This design run set a nanobody against profilin, a small protein best known for binding actin; the version used here comes from the cartilaginous fishes. Both the structures and the outcomes were computed, never measured, so every binding effect below is a prediction read from modelled complexes.

Target sequence (profilin): MLDWKEYIASVLQDSAIADIAIVGCTPKNKKIWACRSDGVLGQITSQEVEVIIDKDRKSILQNGITIGGKKYSIIRDNMLLEKNPSMDIRTLGDEGKSICIGRLSKALMFLMGQKGVHGGVVNKKLHDLVDSLNRNGNI

Starting nanobody: EVQLVESGGGLVQPGGSLRLSCAASGGTASTDNSGWFRQAPGKEREFVAAILEVLGSSAYADSVKGRFTISADNSKNTAYLQMNSLKPEDTAVYYCAKIAIFKINDWGQGTLVTVSS

Co-folded model of the target and the binder:
């Protein structure tokens, strides 16, 4: 994807954002489309994507999810909503970093805030980014 | 269907400046997620700069950082590339396009920038 590298480079200029990844979420493509080369979100696997998009939400609400094998607790799960699907998760332990996961038509957007940035801020930025992409017909 | 028209190219001496324009029209015309790319003779098209207005952020290729500035005027649906301290290696046809799309169908004819003594 030619444009996604440049897109995430622009997103990463926001001082509140620590990391971003765009990851395919269709049956034929669960590969990373773009990520930061040294970022945590670039370690997500296709199996982890399958868990995130699974229609059965019970297990992840009880056990959390993993990204690159690291565990995150679920703060709010709206991934199956028809309108504005997203999921808010947070690191375990002292790190205190929030992640919002949003759904595009063929991919997930993972947005991680810097330490100390409230999860609500990350959620709003994620939705603003998704809304902008939808207005441009990119999904 | 959005249409993008580049303008502002020309011949300039090394060290000079030019300002390119990218006017968007049709469809849901906007400057959101706009970028500039360039292609020198015999070379692949390469990224120059992008603007992401929803976050107020911009990104640049290393070769142009500090010399080029991308901006947008939403009232005119136009993005701009201010090119300062131009060098002969900046000689290329410059194209603007929307970024983060599945199809790159919005390439215009481009605008030629020649940096020569």
């Amino acid at each position: 994807m030619l444009d996604w590298k440049e897109y995430i480079a622009s997103v990463l200029q926001d001082s509140a954002i620590a990391d971003i990844a765009i990851v395919g979420c269709t049956p034929k493509n669960k590969k990373i489309w773009a990520c930061r080369s040294d970022g945590v979100l670039g370690q997500i696997t296709s199996q982890e994507v399958e868990v995130i998009i699974d229609k059965d939400r019970k297990s992840i609400l009880q056990n959390g999810i993993t990204i690159g094998g690291k565990k995150y607790s679920i703060i709010r799960d709206n991934m199956l909503l028809e309108k504005n699907p997203s999921m808010d998760i947070r690191t375990l332990g002292d790190e205190g970093k929030s992640i919002c996961i949003g759904r595009l038509s063929k991919a997930l957007m993972f947005l991680m805030g810097q330490k100390g940035v409230h999860g609500g801020v990350v959620n709003k930025k994620l939705h603003d980014l998704v809304d902008s992409l939808n207005r441009n017909g990119n999904i | 269907e959005v249409q993008l028209v580049e303008s502002g190219g020309g011949l300039v001496q090394p060290g000079g400046s030019l300002r390119l324009s990218c006017a968007a029209s049709g469809g849901t015309a906007s400057t959101d997620n706009s970028g500039w790319f360039r292609q020198a003779p015999g070379k692949e098209r390469e990224f120059v700069a992008a603007i992401l207005e929803v976050l107020g952020s911009s990104a640049y290729a290393d070769s142009v950082k500090g010399r080029f500035t991308i901006s947008a005027d939403n009232s005119k649906n136009t993005a701009y590339l201010q090119m300062n301290s131009l060098k002969p290696e900046d000689t290329a046809v410059y194209y603007c396009a929307k970024i983060a799309i599945f199809k790159i169908n919005d390439w215009g004819q481009g605008t030629l920038v020649t940096v020569s003594s």

In its modelled pose, the starting nanobody lay across two of the target's helices, one near each end of the chain, and reached the loop at the target's N-terminus. From CDR1, the binder's D32 formed a salt bridge with the target's R135. From CDR2, L52, V54 and L55 rested against a mostly greasy strip that included the target's Y7, V11 and L129, while the side chain of S57 hydrogen-bonded to the backbone of the target's S10. From CDR3, A100 touched the target's W4 and Y7, F102 met M1, W33 and I139, and I104 sat on L2. This design was the first current lead.

Step 1 combined N33->L in CDR1 with I99->K and K103->Q in CDR3. The binder bearing all three was predicted to engage the target more tightly than the current lead did, so it became the new lead. N33 had made only glancing contacts; L33 settled against the target's L2, E6 and Y7. I99 had touched Y7, whereas the side chain of K99 hydrogen-bonded to the backbone of L2. Q103 made only faint contact. The whole pose shifted, so credit can't be divided, but a greasy leucine beside L2 and Y7 plausibly helped.

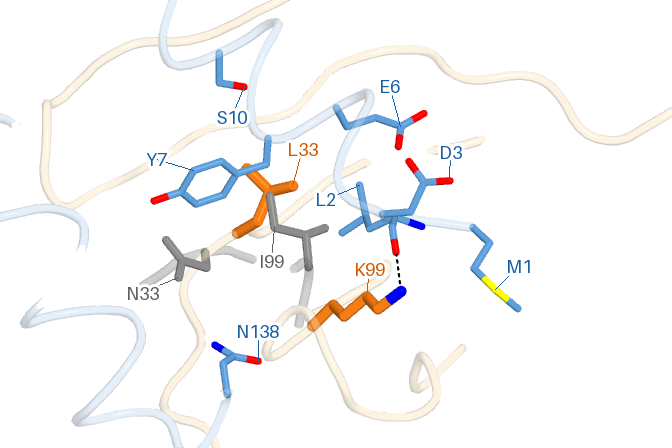
Close-up of N33->L and I99->K, with the old side chains in gray, the new ones in orange and the target's M1, L2, D3, E6, Y7, S10 and N138 in blue. The close-ups each come from a single predicted structure, whose polar contacts are dashed; the discussion ignores those that don't recur across predictions.

Step 2 tried G35->M in CDR1 and L52->H in CDR2. In the binder, the pair was expected to lower affinity for the target by a wide margin, and the lead stayed put. L52 had been resting on the target's Y7 and V11, and G35 had lightly brushed L2. With the changes, the model gave no reliable arrangement, so the new contacts can't be read. Histidine is more polar than leucine, which may suit that greasy spot poorly.

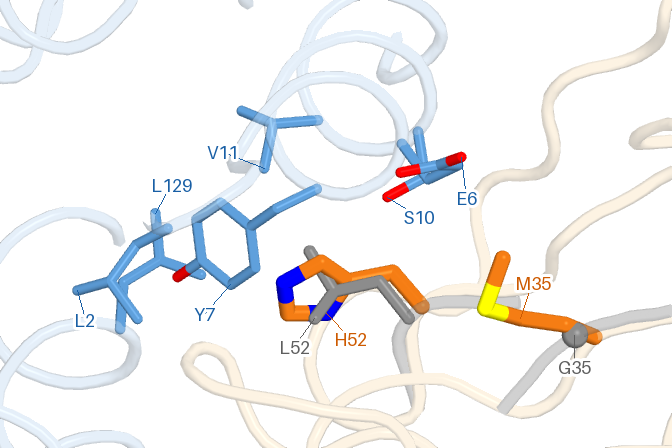
Close-up of L52->H and G35->M, with the target's L2, E6, Y7, S10, V11 and L129.

Step 3 assessed S58->D in CDR2 with A100->F in CDR3; the binder was predicted to underperform the current lead badly, and neither substitution was kept. In the lead, A100 rested on the target's N136. F100 only grazed it, and D58 kept just a faint contact with Q13. Nearby, the binder's D32 lost its contacts with L133, N136 and N138. The much larger phenylalanine may have needed room that alanine did not.

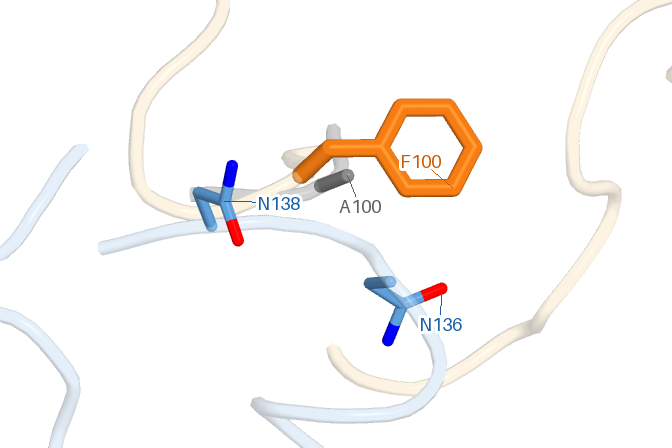
Close-up of A100->F, with the target's N136 and N138.

Step 4 put T31->N in CDR1 alongside N105->T in CDR3. With both in place, the binder was predicted to bind the target better, and the pair was carried forward. The swapped residues don't explain this themselves: T31 had given a backbone hydrogen bond to the target's N136, N31 merely grazed that residue, and T105 made no steady contact. The gains appeared elsewhere in CDR3, where A97 reached M1 and K99 reached W4 and Y7. Those added contacts may account for the improvement.

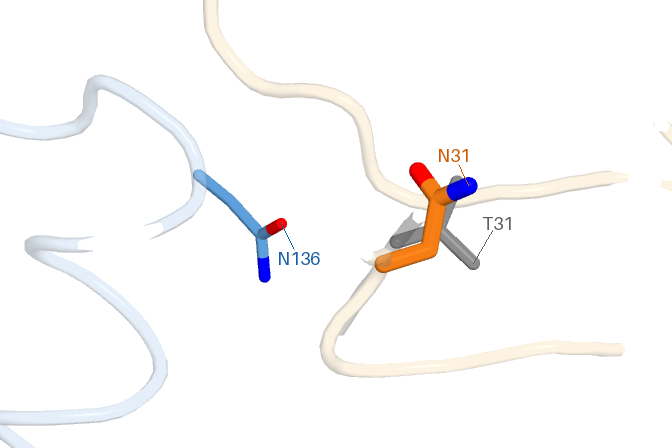
Close-up of T31->N, with the target's N136.

Step 5 introduced A29->R in CDR1, E53->R in CDR2 and A100->N in CDR3. The binder bearing them was predicted to engage the target far less tightly than the current lead did, so all three were dropped. A29 had only skimmed the target's N136, and neither E53 nor A100 had a steady contact in this lead. The modelled complex lost its dependable pose, and the old contacts don't say why.

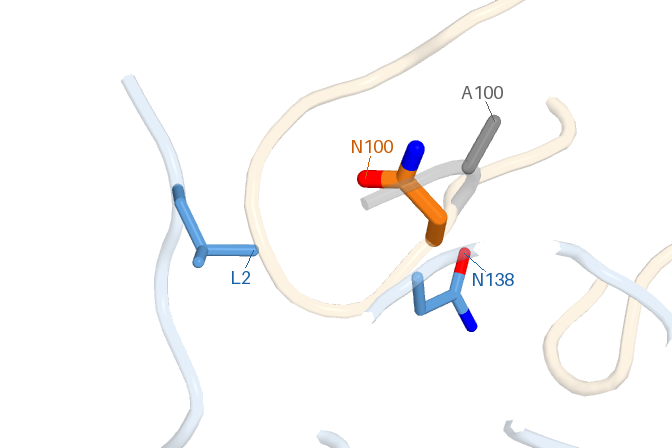
Close-up of A100->N, with the target's L2 and N138.

Step 6 paired S30->N in CDR1 with A100->N. These substitutions in the binder were expected to lower affinity for the target greatly, and the lead was unchanged. S30 had lightly touched the target's N136, while A100 had nothing steady to lose. Once more the prediction did not settle on a trustworthy pose, so the failure can't be traced to a particular contact.

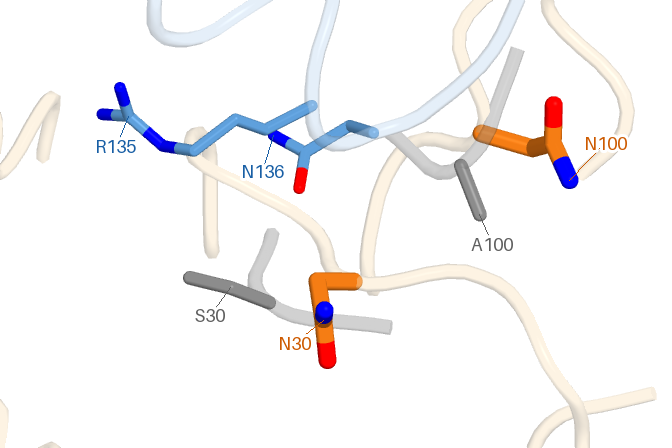
Close-up of S30->N and A100->N, with the target's R135 and N136.

Step 7 assessed S30->N with E53->R; the binder was predicted to underperform the current lead, and both were set aside. Here the pose held. N30 made a firmer contact with the target's N136 than S30 had, and the binder's S57 gained D14. R53, like E53, made no steady contact. However, A97 and I104 both lost M1, and giving up those greasy contacts may have outweighed the gains.

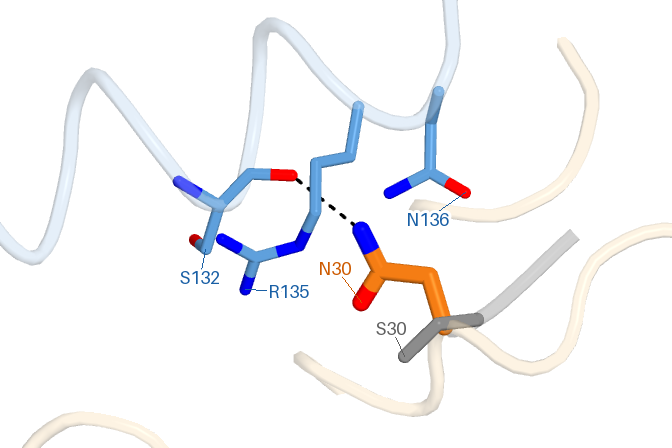
Close-up of S30->N, with the target's S132, R135 and N136.

Step 8 joined S30->N to F102->G in CDR3. With the two in place, the binder was predicted to bind the target about as well as before, and the lead was retained. N30 brushed the target's N136 much as S30 had. F102 had rested on G137, and G102, with no side chain, made no steady contact. In this lead, then, that aromatic contact seems to have contributed little.

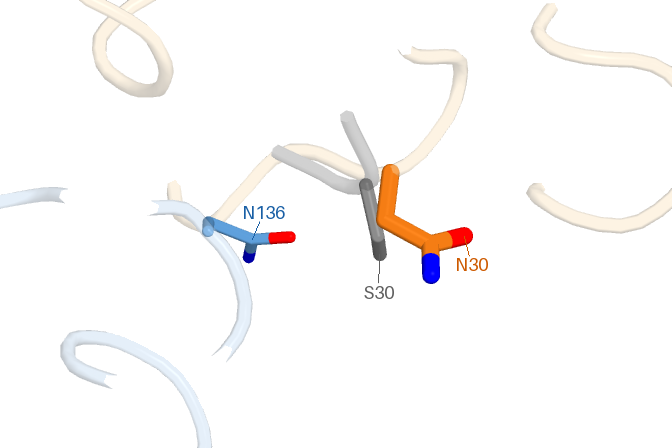
Close-up of S30->N, with the target's N136.

Step 9 tested G56->S in CDR2 with A100->N. The binder bearing this pair was predicted to engage the target much less tightly than the current lead did, so neither went forward. Neither position had a steady contact before or after. The visible losses were in CDR3, where A97 came away from the target's M1 and K99 from Y7. Asparagine is larger and more polar than alanine, and may have disturbed that loop.

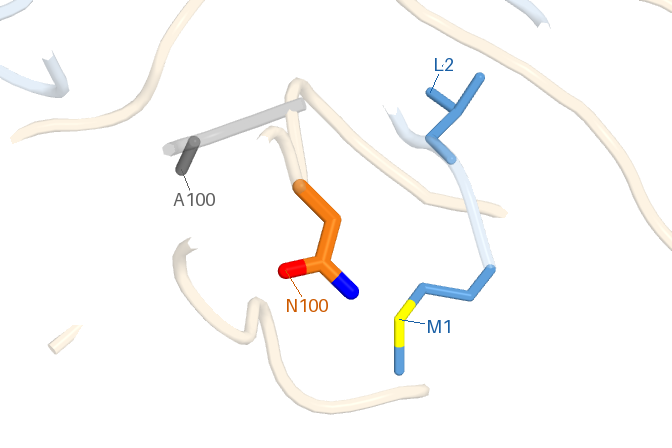
Close-up of A100->N, with the old binder laid onto the new pose and the target's M1 and L2 shown.

Step 10 brought together E53->R and A100->N. In the binder, they were expected to lower affinity for the target by a large amount, and the lead stood. Both had appeared in step 5, so A29->R was not needed for a failure of that size. Neither E53 nor A100 had been in steady contact with the target, and the variant's pose was too uncertain to interpret.

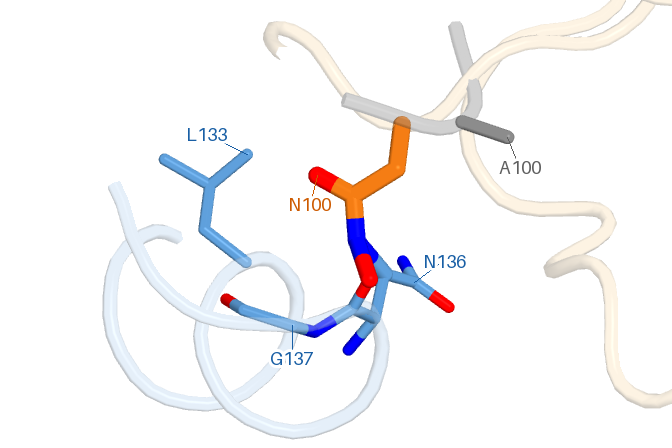
Close-up of A100->N, with the target's L133, N136 and G137.

Step 11 assessed S34->A in CDR1 with V54->D in CDR2; the binder was predicted to fall far short of the current lead, and both were discarded. S34 had made slight contact with the target's L2, while V54 had sat against D128 and S132. No reliable pose came back. Placing an acidic side chain beside the target's acidic D128 would be expected to cause repulsion, a likely contributor.

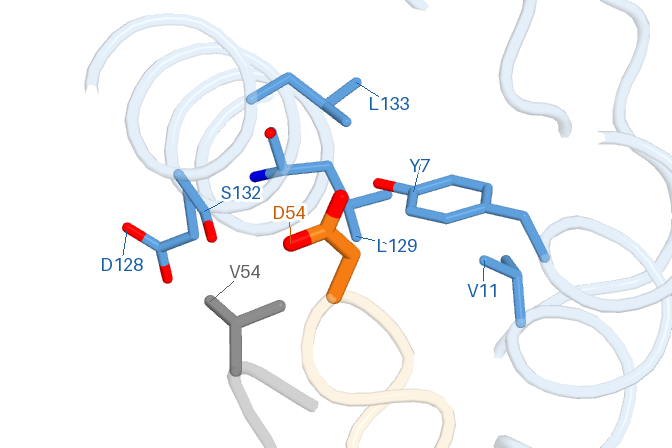
Close-up of V54->D, with the variant laid onto the earlier design's pose and the target's Y7, V11, D128, L129, S132 and L133 shown.

Step 12 combined L55->N in CDR2 with F102->L in CDR3. With these in place, the binder was predicted to bind the target much worse, and the lead was kept. L55 had rested on the target's V11, K125 and L129, and F102 on G137. The modelled interface became unreliable. Polar asparagine is a poor match for V11 and L129, which may be part of the reason.

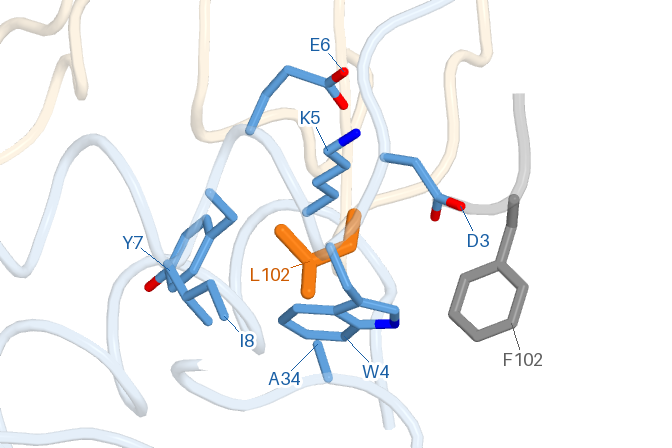
Close-up of F102->L, with the variant laid onto the earlier design's pose and the target's D3, W4, K5, E6, Y7, I8 and A34 shown.

Step 13 placed L55->F and S57->F together in CDR2. The binder bearing both was predicted to engage the target far less tightly than the current lead did, so the lead remained. L55 had held the same three target residues, and the side chain of S57 had hydrogen-bonded to the backbone of S10 while touching Q13. The new pose could not be trusted. Phenylalanine can't replace serine's side-chain hydrogen bond, which may have mattered.

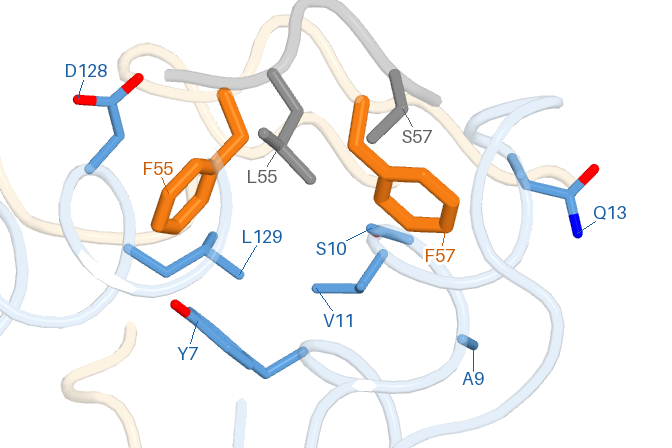
Close-up of L55->F and S57->F, with the variant laid onto the earlier design's pose and the target's Y7, A9, S10, V11, Q13, D128 and L129 shown.

Step 14 tried A100->N with I104->P, both in CDR3. In the binder, the pair was expected to raise affinity for the target, and it was carried into a new lead. N100 now rested on the target's N136, where A100 had held nothing steady. I104 had touched M1, but P104 made no steady contact. The binder's I101 gained D3, Y7 and L133, while L55 lost V11, A97 lost M1 and K99 lost D3. The new I101 contacts may have tipped the balance, though the two substitutions can't be separated.

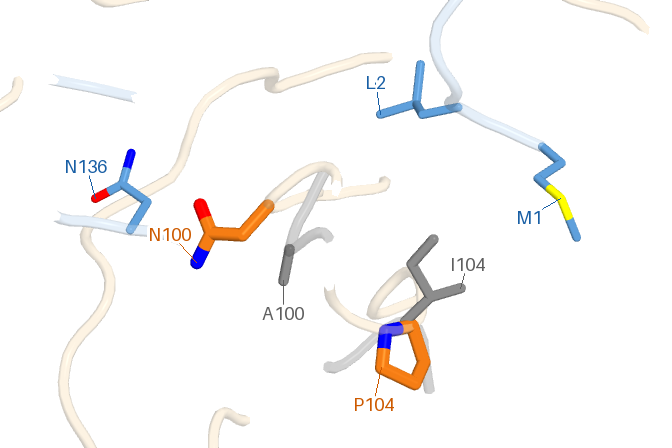
Close-up of A100->N and I104->P, with the target's M1, L2 and N136.

Step 15 assessed S30->N and F102->G again, now on the new lead; the binder was predicted to perform about the same, and the lead did not change. S30 had hydrogen-bonded to the target's N136, while N30 only skimmed R135 and N136. F102 had touched W4, W33 and G137, and G102 kept just a trace of contact with I139. The binder's I101 also picked up I139, which may have offset some of the loss.

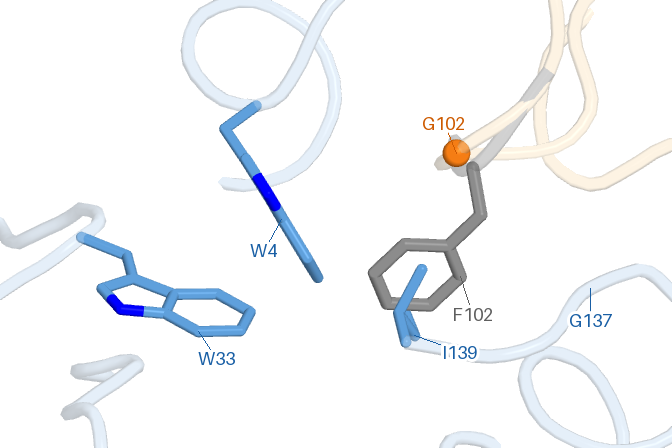
Close-up of F102->G, with the target's W4, W33, G137 and I139.

Step 16 paired S57->A in CDR2 with F102->Y in CDR3. With both in place, the binder was predicted to bind the target worse, and neither was adopted. A57 lost the side-chain hydrogen bond to the backbone of the target's S10 and kept only light contact with S10 and D14. Y102 lost W33 and grazed W4, L104, L133 and G137. Alanine has no hydroxyl to make serine's bond, a plausible part of the decline.

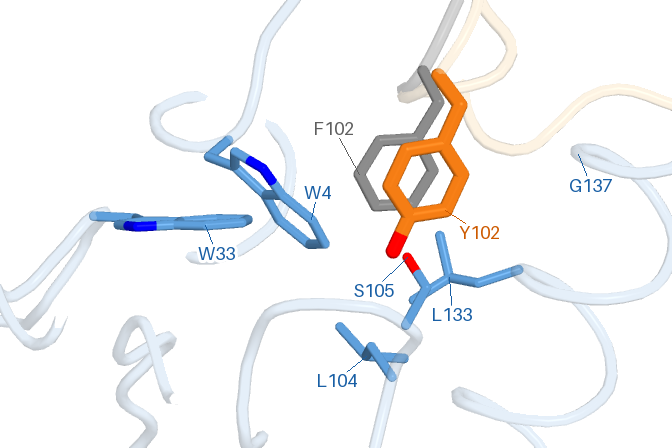
Close-up of F102->Y, with the target's W4, W33, L104, S105, L133 and G137.

The best design overall was therefore the lead from step 14, predicted to be far better than the start. It carried T31->N, N33->L, I99->K, A100->N, K103->Q, I104->P and N105->T.

Best nanobody: EVQLVESGGGLVQPGGSLRLSCAASGGTASNDLSGWFRQAPGKEREFVAAILEVLGSSAYADSVKGRFTISADNSKNTAYLQMNSLKPEDTAVYYCAKKNIFQPTDWGQGTLVTVSS

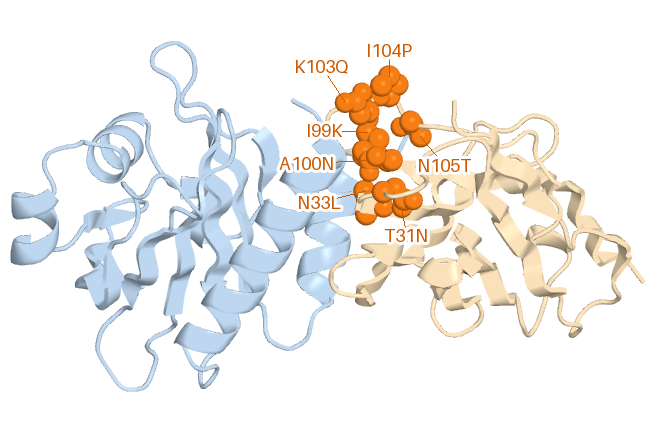
The whole final complex, with the target in pale blue, the binder in pale orange and the side chains that differ from the start shown as orange spheres.

For this face of profilin, the predictions favor a greasy CDR2 centered on L52, V54 and L55, set against the target's Y7, V11, L129 and the edge near D128. Polar or acidic replacements there went with large predicted losses, as did phenylalanine at 55, though always alongside a second change. Position 57 seems to want a small side chain that can hydrogen-bond to the backbone of S10; both variants without that ability fared worse, again in company.

In CDR1, leucine at 33 suits L2 and Y7, while D32 offers a polar partner for N136. In CDR3, K99 and I101 cover the target's N-terminal segment. N100 calls for caution: it accompanied large predicted losses until it was paired with P104, so the two are best kept together. F102 touches aromatic residues, yet glycine there, tested with S30->N, cost little, so it looks less critical than its contacts suggest. The clearest things to avoid are polar or charged side chains in the greasy CDR2 patch, and E53->R, which never appeared in a variant that matched its lead.